# Side-chain changes in a minibinder against a Streptomyces dioxygenase

The target is a phytanoyl-CoA dioxygenase family protein from Streptomyces.

Target sequence: MFDIHPWSRDFRWVSGTACSHIGRERRAEFEERGFFVIEDFFTTDEIAAITRETDRCQEAVRRYLSRLPGGRLHSSEEGAITFAQHLVTKSAALRALAKDPRLAGIAADLIGPDVNLHWDQAVYKMPDKPQLFPWHQDNGYSFVVPEQYLTVWMALTDTEEESGCLWMAPGLHKQGVLWHEPLSPVWIQCFDDHPEKVPVPTRAGSLVVFSSLTPHKSGENRSGGTRKAYLVEYAPQGACLLVGNPHGDVPAKKAPLDNPSWRFPVLRDGKPVDQHSTGPHVSAGLG

Starting binder sequence: MSEDIKEIIYRVKYRLSKAKNVNKEIKKQIAERAIVQFLNALDDETFEEVKKALEKEFGVKIEI

Structure prediction before any mutation:
């Protein structure tokens, strides 16, 4: 049982047909279920390269946590789950990956020709302290409009039910943003369980592509090794936050998401964006 | 106030809108969670600037 977020009460899923990169079958699956899998998307060498960058950034998080009482800071806990966010600010390789034409093409099909990177993170699940990640939508922690944006989740290791694979609630993406209730200061969730949930086991190098509106969770890792995943989120150009009180009688206001620190354009008019790091340009020779 | 700080403040406010009972301990924990999500994006100087902004906005002491 779930409730609709007050700001999503009038939401209508906007269907699309673009499929030049993903194909008709995957497009239809995305429209119906809110997600699909591309198996063996990355080569072994690509997986190793990505994992070296995510391991380095995750080790920095682990080292920070080891200095804290109980090895825990918020949702990250040594031996359980660790989140390393905004790796594109620390890794040229991961920044280039976020702009990879294959990923950009998937985004173009699903959210249109004007695409920004919205978010990125590596989420590792360790078997030492098995911990689940409760049912949520990516819109659970902020209200982004348009509500339909995209996550590309990359398996860096094999993921199975026993090692903390993703679970999806197919079809619920059409409901809009669900109300999320607190479980604790750390976790929120949109519902306790869903009877039609499906596990999404993946081989290393596979993608799980899902709408921001598709409810998902990951179970405990009770295997013998760390389950490693990296994800990027793409949003259309012009995406903004809704600001206000969801339960108040004052209309929400829009606030732009044009932060340059951890967001950047990927596509404009369907074409890659040239990345020049330019501050205000002052020609000293003309002075 | 920088756009980065404004967004981080927003994330705290949005998360607080989910809480059933908001007290200083809950505000502190949510503010600490929000800034931690940006550790890789913030240098030490900017981190302290964000920390002070959150402390002022929410009336809490951030201990990270």
């Amino acid at each position: 049982m779930f409730d609709i977020h007050p700001w999503s009460r009038d939401f209508r899923w906007v269907s699309g047909t673009a499929c030049s990169h993903i194909g008709r079958e995957r497009r239809a699956e995305f429209e119906e279920r809110g997600f699909f899998v591309i198996e063996d998307f990355f080569t072994t060498d690509e997986i190793a390269a990505i994992t070296r960058e995510t391991d380095r950034c995750q080790e920095a998080v682990r080292r920070y946590l080891s200095r804290l009482p109980g090895g825990r800071l918020h949702s990250s806990e040594e031996g359980a789950i660790t989140f390393a966010q905004h790796l594109v600010t620390k890794s040229a390789a991961l920044r280039a990956l976020a702009k990879d034409p294959r990923l950009a093409g998937i985004a173009a099909d699903l959210i249109g020709p004007d695409v920004n990177l919205h978010w990125d993170q590596a989420v590792y699940k360790m078997p030492d302290k098995p911990q689940l990640f409760p049912w949520h939508q990516d819109n659970g922690y902020s209200f982004v409009v348009p509500e339909q944006y995209l996550t590309v989740w990359m398996a860096l290791t094999d993921t199975e039910e026993e090692s903390g694979c993703l679970w999806m609630a197919p079809g619920l993406h059409k409901q809009g943003v669900l109300w999320h209730e607190p479980l604790s200061p750390v976790w929120i969730q949109c519902f306790d369980d869903h009877p039609e949930k499906v596990p999404v086991p993946t081989r290393a190098g596979s993608l799980v592509v899902f709408s921001s509106l598709t409810p998902h969770k990951s179970g405990e890792n009770r295997s013998g090794g760390t389950r490693k995943a990296y994800l990027v989120e793409y949003a259309p150009q012009g995406a903004c936050l809704l600001v206000g009180n969801p339960h108040g009688d004052v209309p929400a206001k829009k606030a732009p998401l044009d932060n340059p620190s951890w967001r950047f354009p990927v596509l404009r008019d369907g074409k890659p964006v040239d990345q020049h790091s330019t501050g205000p340009h002052v020609s000293a020779g003309l002075g | 106030m920088s756009e980065d700080i404004k967004e981080i403040i927003y994330r705290v406010k949005y998360r607080l809108s989910k809480a059933k009972n908001v007290n200083k301990e809950i505000k502190k924990q949510i503010a600490e969670r929000a800034i931690v999500q940006f550790l890789n994006a913030l240098d030490d100087e900017t981190f302290e600037e964000v920390k002070k902004a959150l402390e002022k906005e929410f009336g809490v002491k951030i201990e990270i």

All structures and binding effects described here are computed predictions that, however plausible, have not been measured.

## Helix 2 and the middle of helix 1

Round 1 combines Gln37→Glu in the binder's second helix with Phe47→Lys in its third, and the prediction is that the pair greatly weakens binding. Gln37 packs against the target's Gln85 in the starting design, while Phe47 has no consistent contact with the target. The variant yields no reliable model of the complex, so there are no new contacts to compare. A lysine in place of a large hydrophobic residue could disturb the binder's own fold, but the two changes cannot be separated here. The starting design remains the parent sequence.

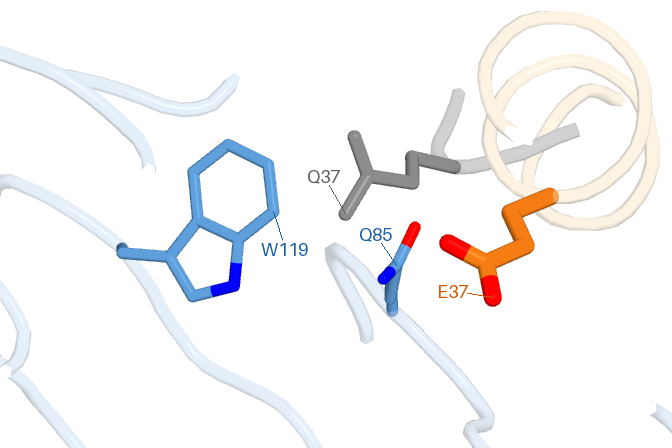
Gln37→Glu near the target's Gln85 and Trp119, with the old side chain in gray, the new one in orange and target residues in blue. Here and below, any dashes link polar atoms that lie close in one sampled model; the description keeps to bonds found in a majority of the models.

In round 2, Tyr14→Thr in the binder's first helix is a large predicted loss for binding. The tyrosine hydrogen-bonds to the target's His5 and lies against its Tyr141, Ser142 and Phe143. With threonine, the binder has no dependable placement on the target. Threonine retains a hydroxyl but holds it close to the backbone, and it probably can neither reach His5 nor cover the surface that the ring does. The change is discarded.

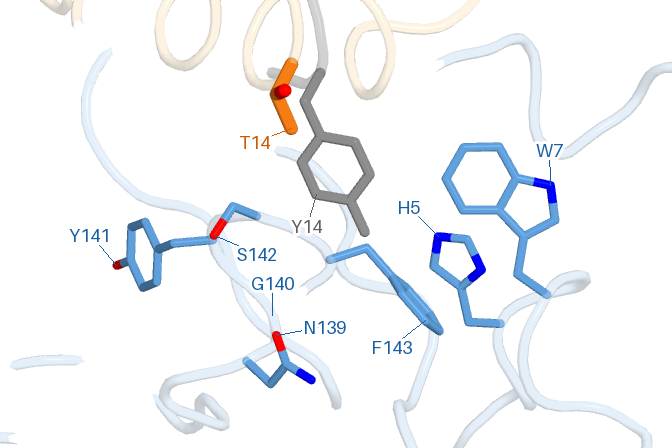
Tyr14→Thr beside the target's His5, Tyr141, Ser142 and Phe143.

## The loop after helix 2 and its neighbours on helix 1

The variant of round 3, with Glu3→Val at the start of helix 1 and Asn40→Asp in the loop after helix 2, shows much poorer predicted binding. In the parent sequence, Glu3 only grazes the target's Asn259. Asn40 is more engaged, hydrogen-bonding to the backbone of target Gln85 and, through its own backbone, to target Thr89. No trustworthy complex emerges for the variant. Aspartate lacks the amide group that lets asparagine donate a hydrogen bond, which is a possible cause, although Val3 may also contribute. Neither change is kept.

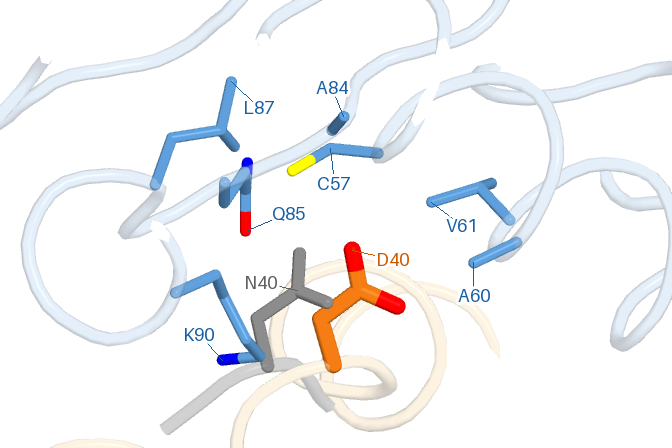
Asn40→Asp among the target's Ala84, Gln85, Leu87 and Lys90.

Round 4 pairs Asn40→Asp with Arg15→Ile in helix 1, and the expectation is that binding weakens sharply. Arg15 hydrogen-bonds to the backbone of the target's Ser184 and Pro185 and packs against its Ile188. Isoleucine has no polar group for such bonds and only brushes target Tyr141 and Ile188. Asp40 makes neither of the asparagine's hydrogen bonds and has just a marginal contact with target Ala60.

Nearby, binder Phe38 loses target Trp119, and binder Ala41 loses target His86 and Trp262, despite new packing at both ends of the binder chain. Both Asp40 variants fare badly, which is consistent with a need for the amide but does not isolate it. The parent sequence stands.

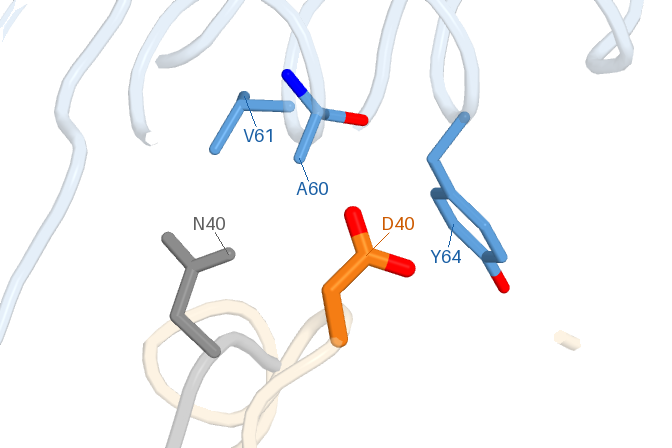
Asn40→Asp near the target's Ala60, Val61 and Tyr64, with the old binder laid onto the new pose.

In round 5, Ala41→Leu in the same loop is a predicted loss for binding, though a smaller one than those above. Alanine packs against the target's His86 and Trp262, and leucine keeps both while adding its Thr89. Binder Glu3 also comes close to the like charge of target Asp258. The added packing does not account for the decline; leucine may be too long for the space, or the distant repulsion may matter. Ala41 stays.

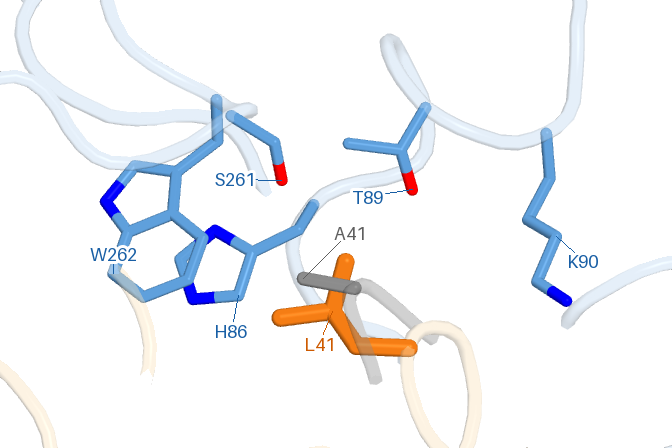
Ala41→Leu beside the target's His86, Thr89 and Trp262.

## The target surface around Tyr141 and Phe143

The Tyr14→Val variant of round 6 shows far poorer predicted binding. Of the tyrosine's target partners, valine retains only Ser142, giving up the hydrogen bond to His5 and the packing on Tyr141 and Phe143. The disturbance extends along helix 1: binder Tyr10 loses its contact with target Ser142 and its bond to the Phe143 backbone, and binder Arg15 leaves target Ile188. A new bond from binder Lys18 to the backbone of target Gly140 evidently does not compensate. A small hydrophobic group appears unable to fill this site, and the change is dropped.

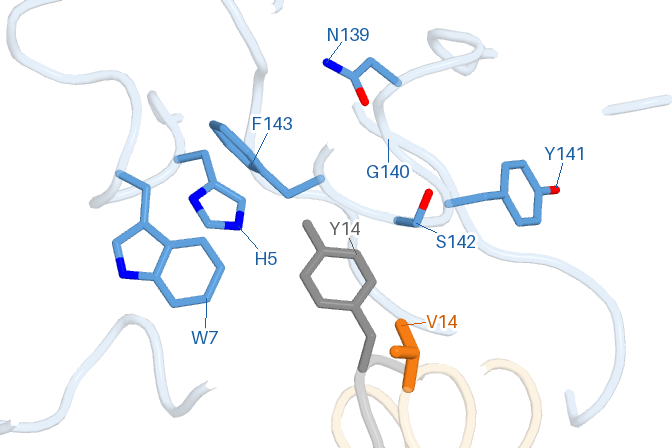
Tyr14→Val with the target's His5, Tyr141, Ser142 and Phe143.

Round 7 introduces Tyr14→Phe together with Ile64→Asp at the binder's C-terminus, and the prediction is that they greatly weaken binding. The variant cannot be placed on the target with confidence. Phenylalanine keeps the ring but lacks the hydroxyl for bonding to target His5, while aspartate puts a charge where Ile64 lightly touches the target's Tyr64 and Leu73. The hydroxyl may therefore be important, but the terminal change could share the responsibility. The parent sequence is unchanged.

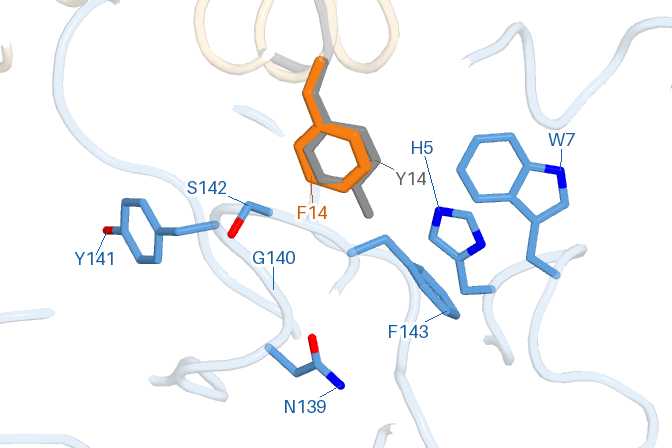
Tyr14→Phe with the target's His5, Trp7, Tyr141 and Phe143.

## The region around target Trp119 and Trp262

In round 8, Gln37→Glu with Ala41→Val is a predicted gain for binding. Binder residue 37 trades packing on the target's Gln85 for packing on its Trp119. Val41 keeps the contacts with target His86 and Trp262 and adds Thr89. Elsewhere, binder Tyr10 gains target Ala255 while losing Ser142 and the bond to the Phe143 backbone, and binder Asp4 loses its bond to target Ser261.

Valine meets the same residues as leucine does in round 5, so any advantage presumably comes from its more compact shape. Neither change is tested alone, however, and the credit belongs to the pair. The result does suggest that Glu37 is not by itself the cause of the decline in round 1. Both changes enter the parent sequence.

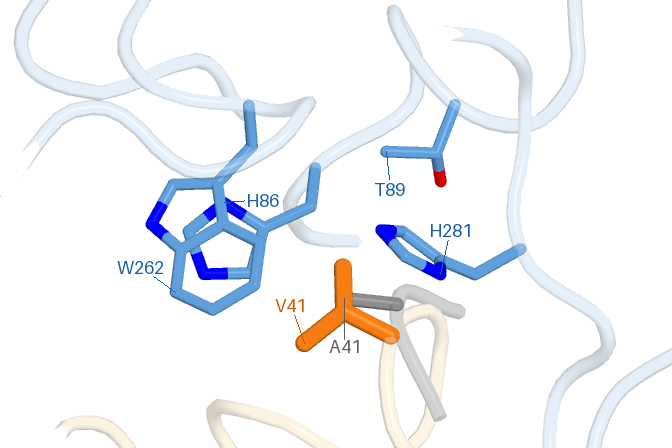
Ala41→Val beside the target's His86, Thr89 and Trp262.

The Glu7→Lys variant of round 9 shows much poorer predicted binding. Glu7, in helix 1, forms a salt bridge with the target's Arg263 and packs against its Leu241 and Leu257. With lysine, no convincing complex is obtained. The likely reason is that charge reversal turns an attraction to Arg263 into a repulsion, and Glu7 is retained.

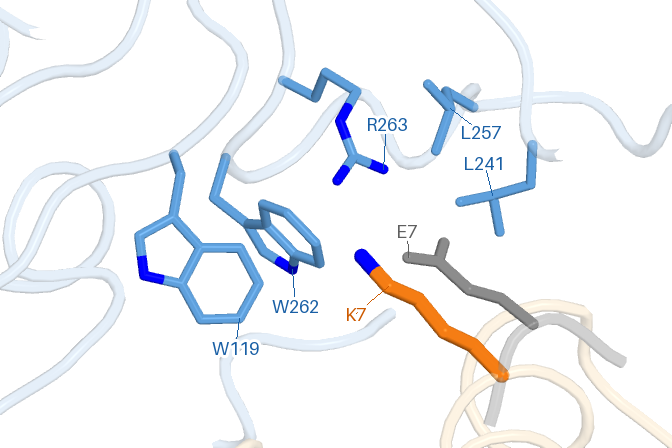
Glu7→Lys near the target's Leu241, Leu257 and Arg263.

## Along helix 1 toward target Trp179

For round 10, the expectation is that Tyr14→His weakens binding severely. In the current parent sequence, the tyrosine bonds to target His5 and packs against target Trp7 as well as Tyr141, Ser142 and Phe143. The histidine variant has no reliable bound arrangement. Histidine is aromatic and can form hydrogen bonds, but it is shorter and more polar than tyrosine. Taken with the threonine, valine and phenylalanine variants, this suggests that the site favors a large ring with a hydroxyl at its far end. Tyr14 remains.

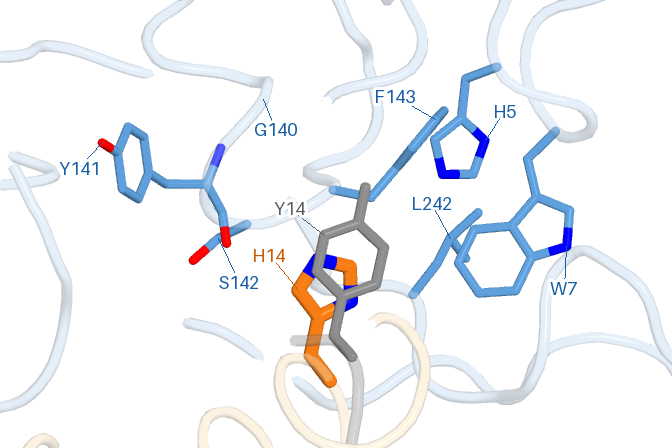
Tyr14→His among the target's His5, Trp7, Tyr141 and Phe143.

In round 11, Arg11→His in helix 1 with Leu42→Arg in the loop after helix 2 is a large predicted loss for binding. Arg11 packs against the target's Trp119, though it lies near the like charge of target Arg263. Histidine loses that packing and only skims target Tyr141 and Ser142. Position 42 is peripheral either way, exchanging faint contacts with target Ser283 and Ala284 for faint ones with Thr89, Lys90 and Ser261.

Binder Val41 also loses target Trp262, and binder Ile30 loses target Pro185, alongside a few gains elsewhere. Arginine's reach to the tryptophan may be worth more than relief of the repulsion, but Arg42 could equally be unsettling the loop. Both changes are set aside.

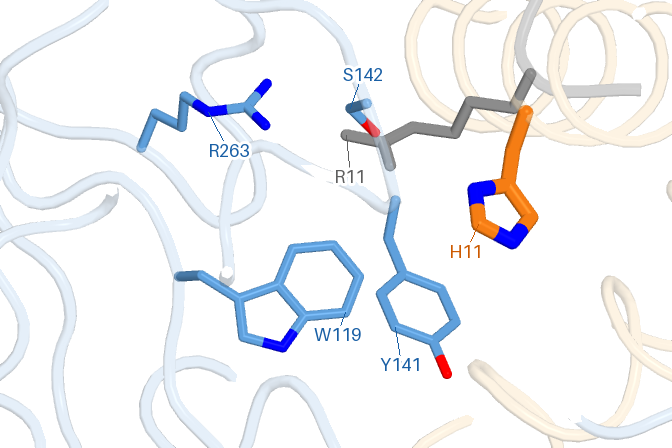
Arg11→His near the target's Trp119, Tyr141, Ser142 and Arg263.

The Lys18→Leu variant of round 12 shows better predicted binding. Lys18, further along helix 1, packs against the target's Trp179 and His180. Leucine keeps Trp179 and exchanges His180 for Pro182 and Ile188. These three residues form a largely nonpolar patch, which a branched hydrocarbon probably covers without the cost of shielding a charged amine from water. As this is a single change, the improvement can be assigned to it, and Leu18 joins the parent sequence.

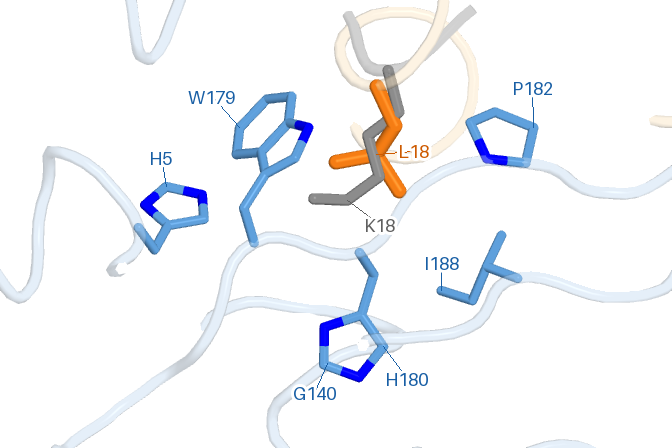
Lys18→Leu beside the target's Trp179, His180, Pro182 and Ile188.

## Helix 2 and the flanking contacts

Round 13 combines Glu32→Asp in helix 2 with Val41→Asn, and the prediction is that binding becomes much weaker. Binder residue 32 has no persistent target contact before or after. Val41 packs against target His86 and Trp262, whereas asparagine keeps only His86, and the binder shifts on the target. Binder Asp4 moves its hydrogen bonds from target Asn259 and Trp262 to Ser261, and binder Ile26 loses target Pro185. A polar amide may suit the tryptophan surface poorly, although aspartate could also destabilize helix 2. Neither change is carried forward.

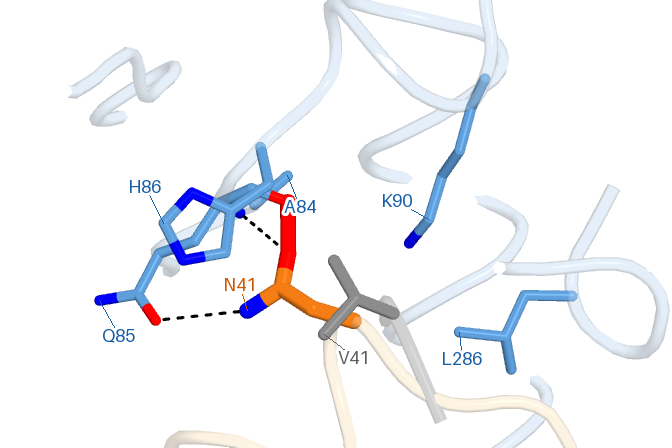
Val41→Asn near the target's Gln85, His86 and Lys90, with the old binder laid onto the new pose.

In round 14, Glu37→Lys is predicted to be roughly binding-neutral. Glu37 packs against target Gln85 in the current parent sequence. Lysine does so too, adding target Trp119 and a hydrogen bond from its own backbone to target His86. Binder Arg15 meanwhile trades target Tyr141 and the Pro185 backbone for Pro182, Ile188 and the Ser184 backbone. That a charge reversal matters so little suggests that position 37 contributes mainly through packing. With no clear advantage to lysine, Glu37 stays.

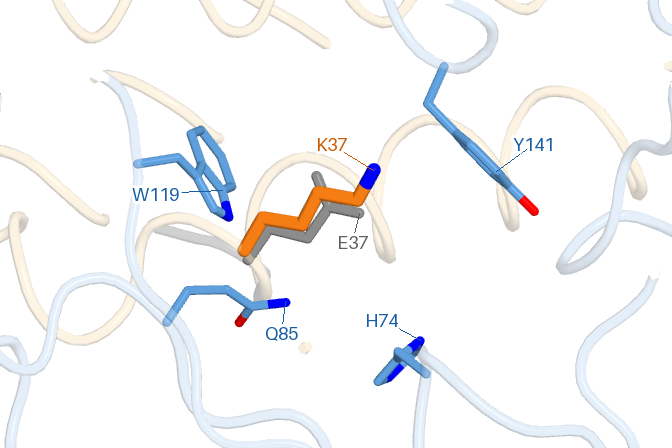
Glu37→Lys near the target's Gln85 and Trp119.

The variant of round 15, with Leu18→Tyr and Val36→Ala, shows poorer predicted binding. Tyr18 keeps all of leucine's target partners, adds Gly140 and His180, and hydrogen-bonds to the Gly140 backbone. In helix 2, Val36 packs against target Leu65, while the smaller alanine contacts target Leu73 instead.

Binder Tyr14 exchanges its bond to target His5 for one to the Asn139 backbone, binder Asp4 loses its bond to target Trp262, and binder Ile26 loses target Pro185. The bulky Tyr18 may be displacing Tyr14 one helical turn away, or alanine may bury too little surface; the round does not distinguish these. Both changes are discarded.

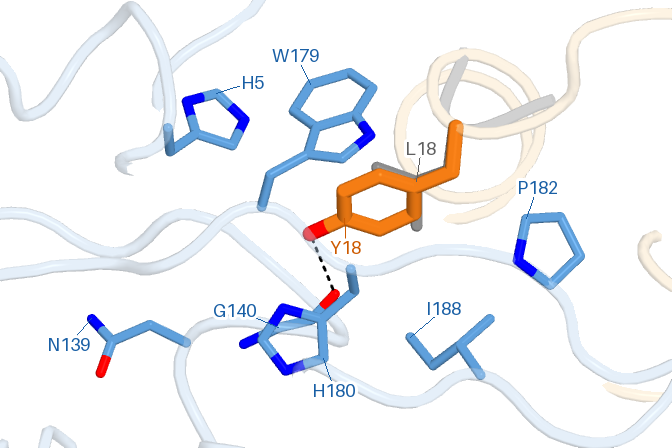
Leu18→Tyr with the target's Gly140, Trp179, His180, Pro182 and Ile188.

## What the target favors

The best design is that of round 12, which carries Lys18→Leu, Gln37→Glu and Ala41→Val. It has a confidently modelled interface and is predicted to bind far better than the starting design.

Final binder sequence: MSEDIKEIIYRVKYRLSLAKNVNKEIKKQIAERAIVEFLNVLDDETFEEVKKALEKEFGVKIEI

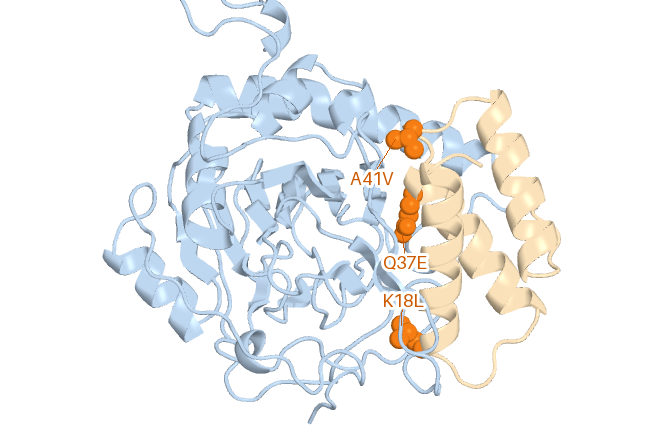
The final complex, with the target in pale blue, the binder in pale orange and the side chains that differ from the start as orange spheres.

On helix 1, the predictions most clearly favor tyrosine at position 14, bonded to target His5 and packed against Trp7, Tyr141, Ser142 and Phe143. They also favor an acid at position 7, opposite target Arg263, and leucine over lysine at position 18, on the patch of target Trp179, Pro182 and Ile188. Arg11 and Arg15 appear worth keeping, for target Trp119 and the Pro185 backbone respectively, though each is replaced only in combination.

Around the loop, the predictions favor a compact nonpolar residue at position 41, against target His86 and Trp262, and asparagine at position 40 for the Gln85 backbone, with both preferences resting partly or wholly on paired changes. Position 37 accepts either charge. Binder Tyr10, on target Leu241, Val243 and Ala255, and binder Phe38, on target His86, Trp119 and Trp262, supply further aromatic packing in the model but are never varied.

The changes to avoid, by these predictions, are a smaller side chain at position 14, a positive charge at 7, leucine at 41 and, less certainly, aspartate at 40 or asparagine at 41. Extra contacts alone are a poor guide, since the variants with Leu41 and Tyr18 each touch more of the target at those positions and are still predicted to bind less well.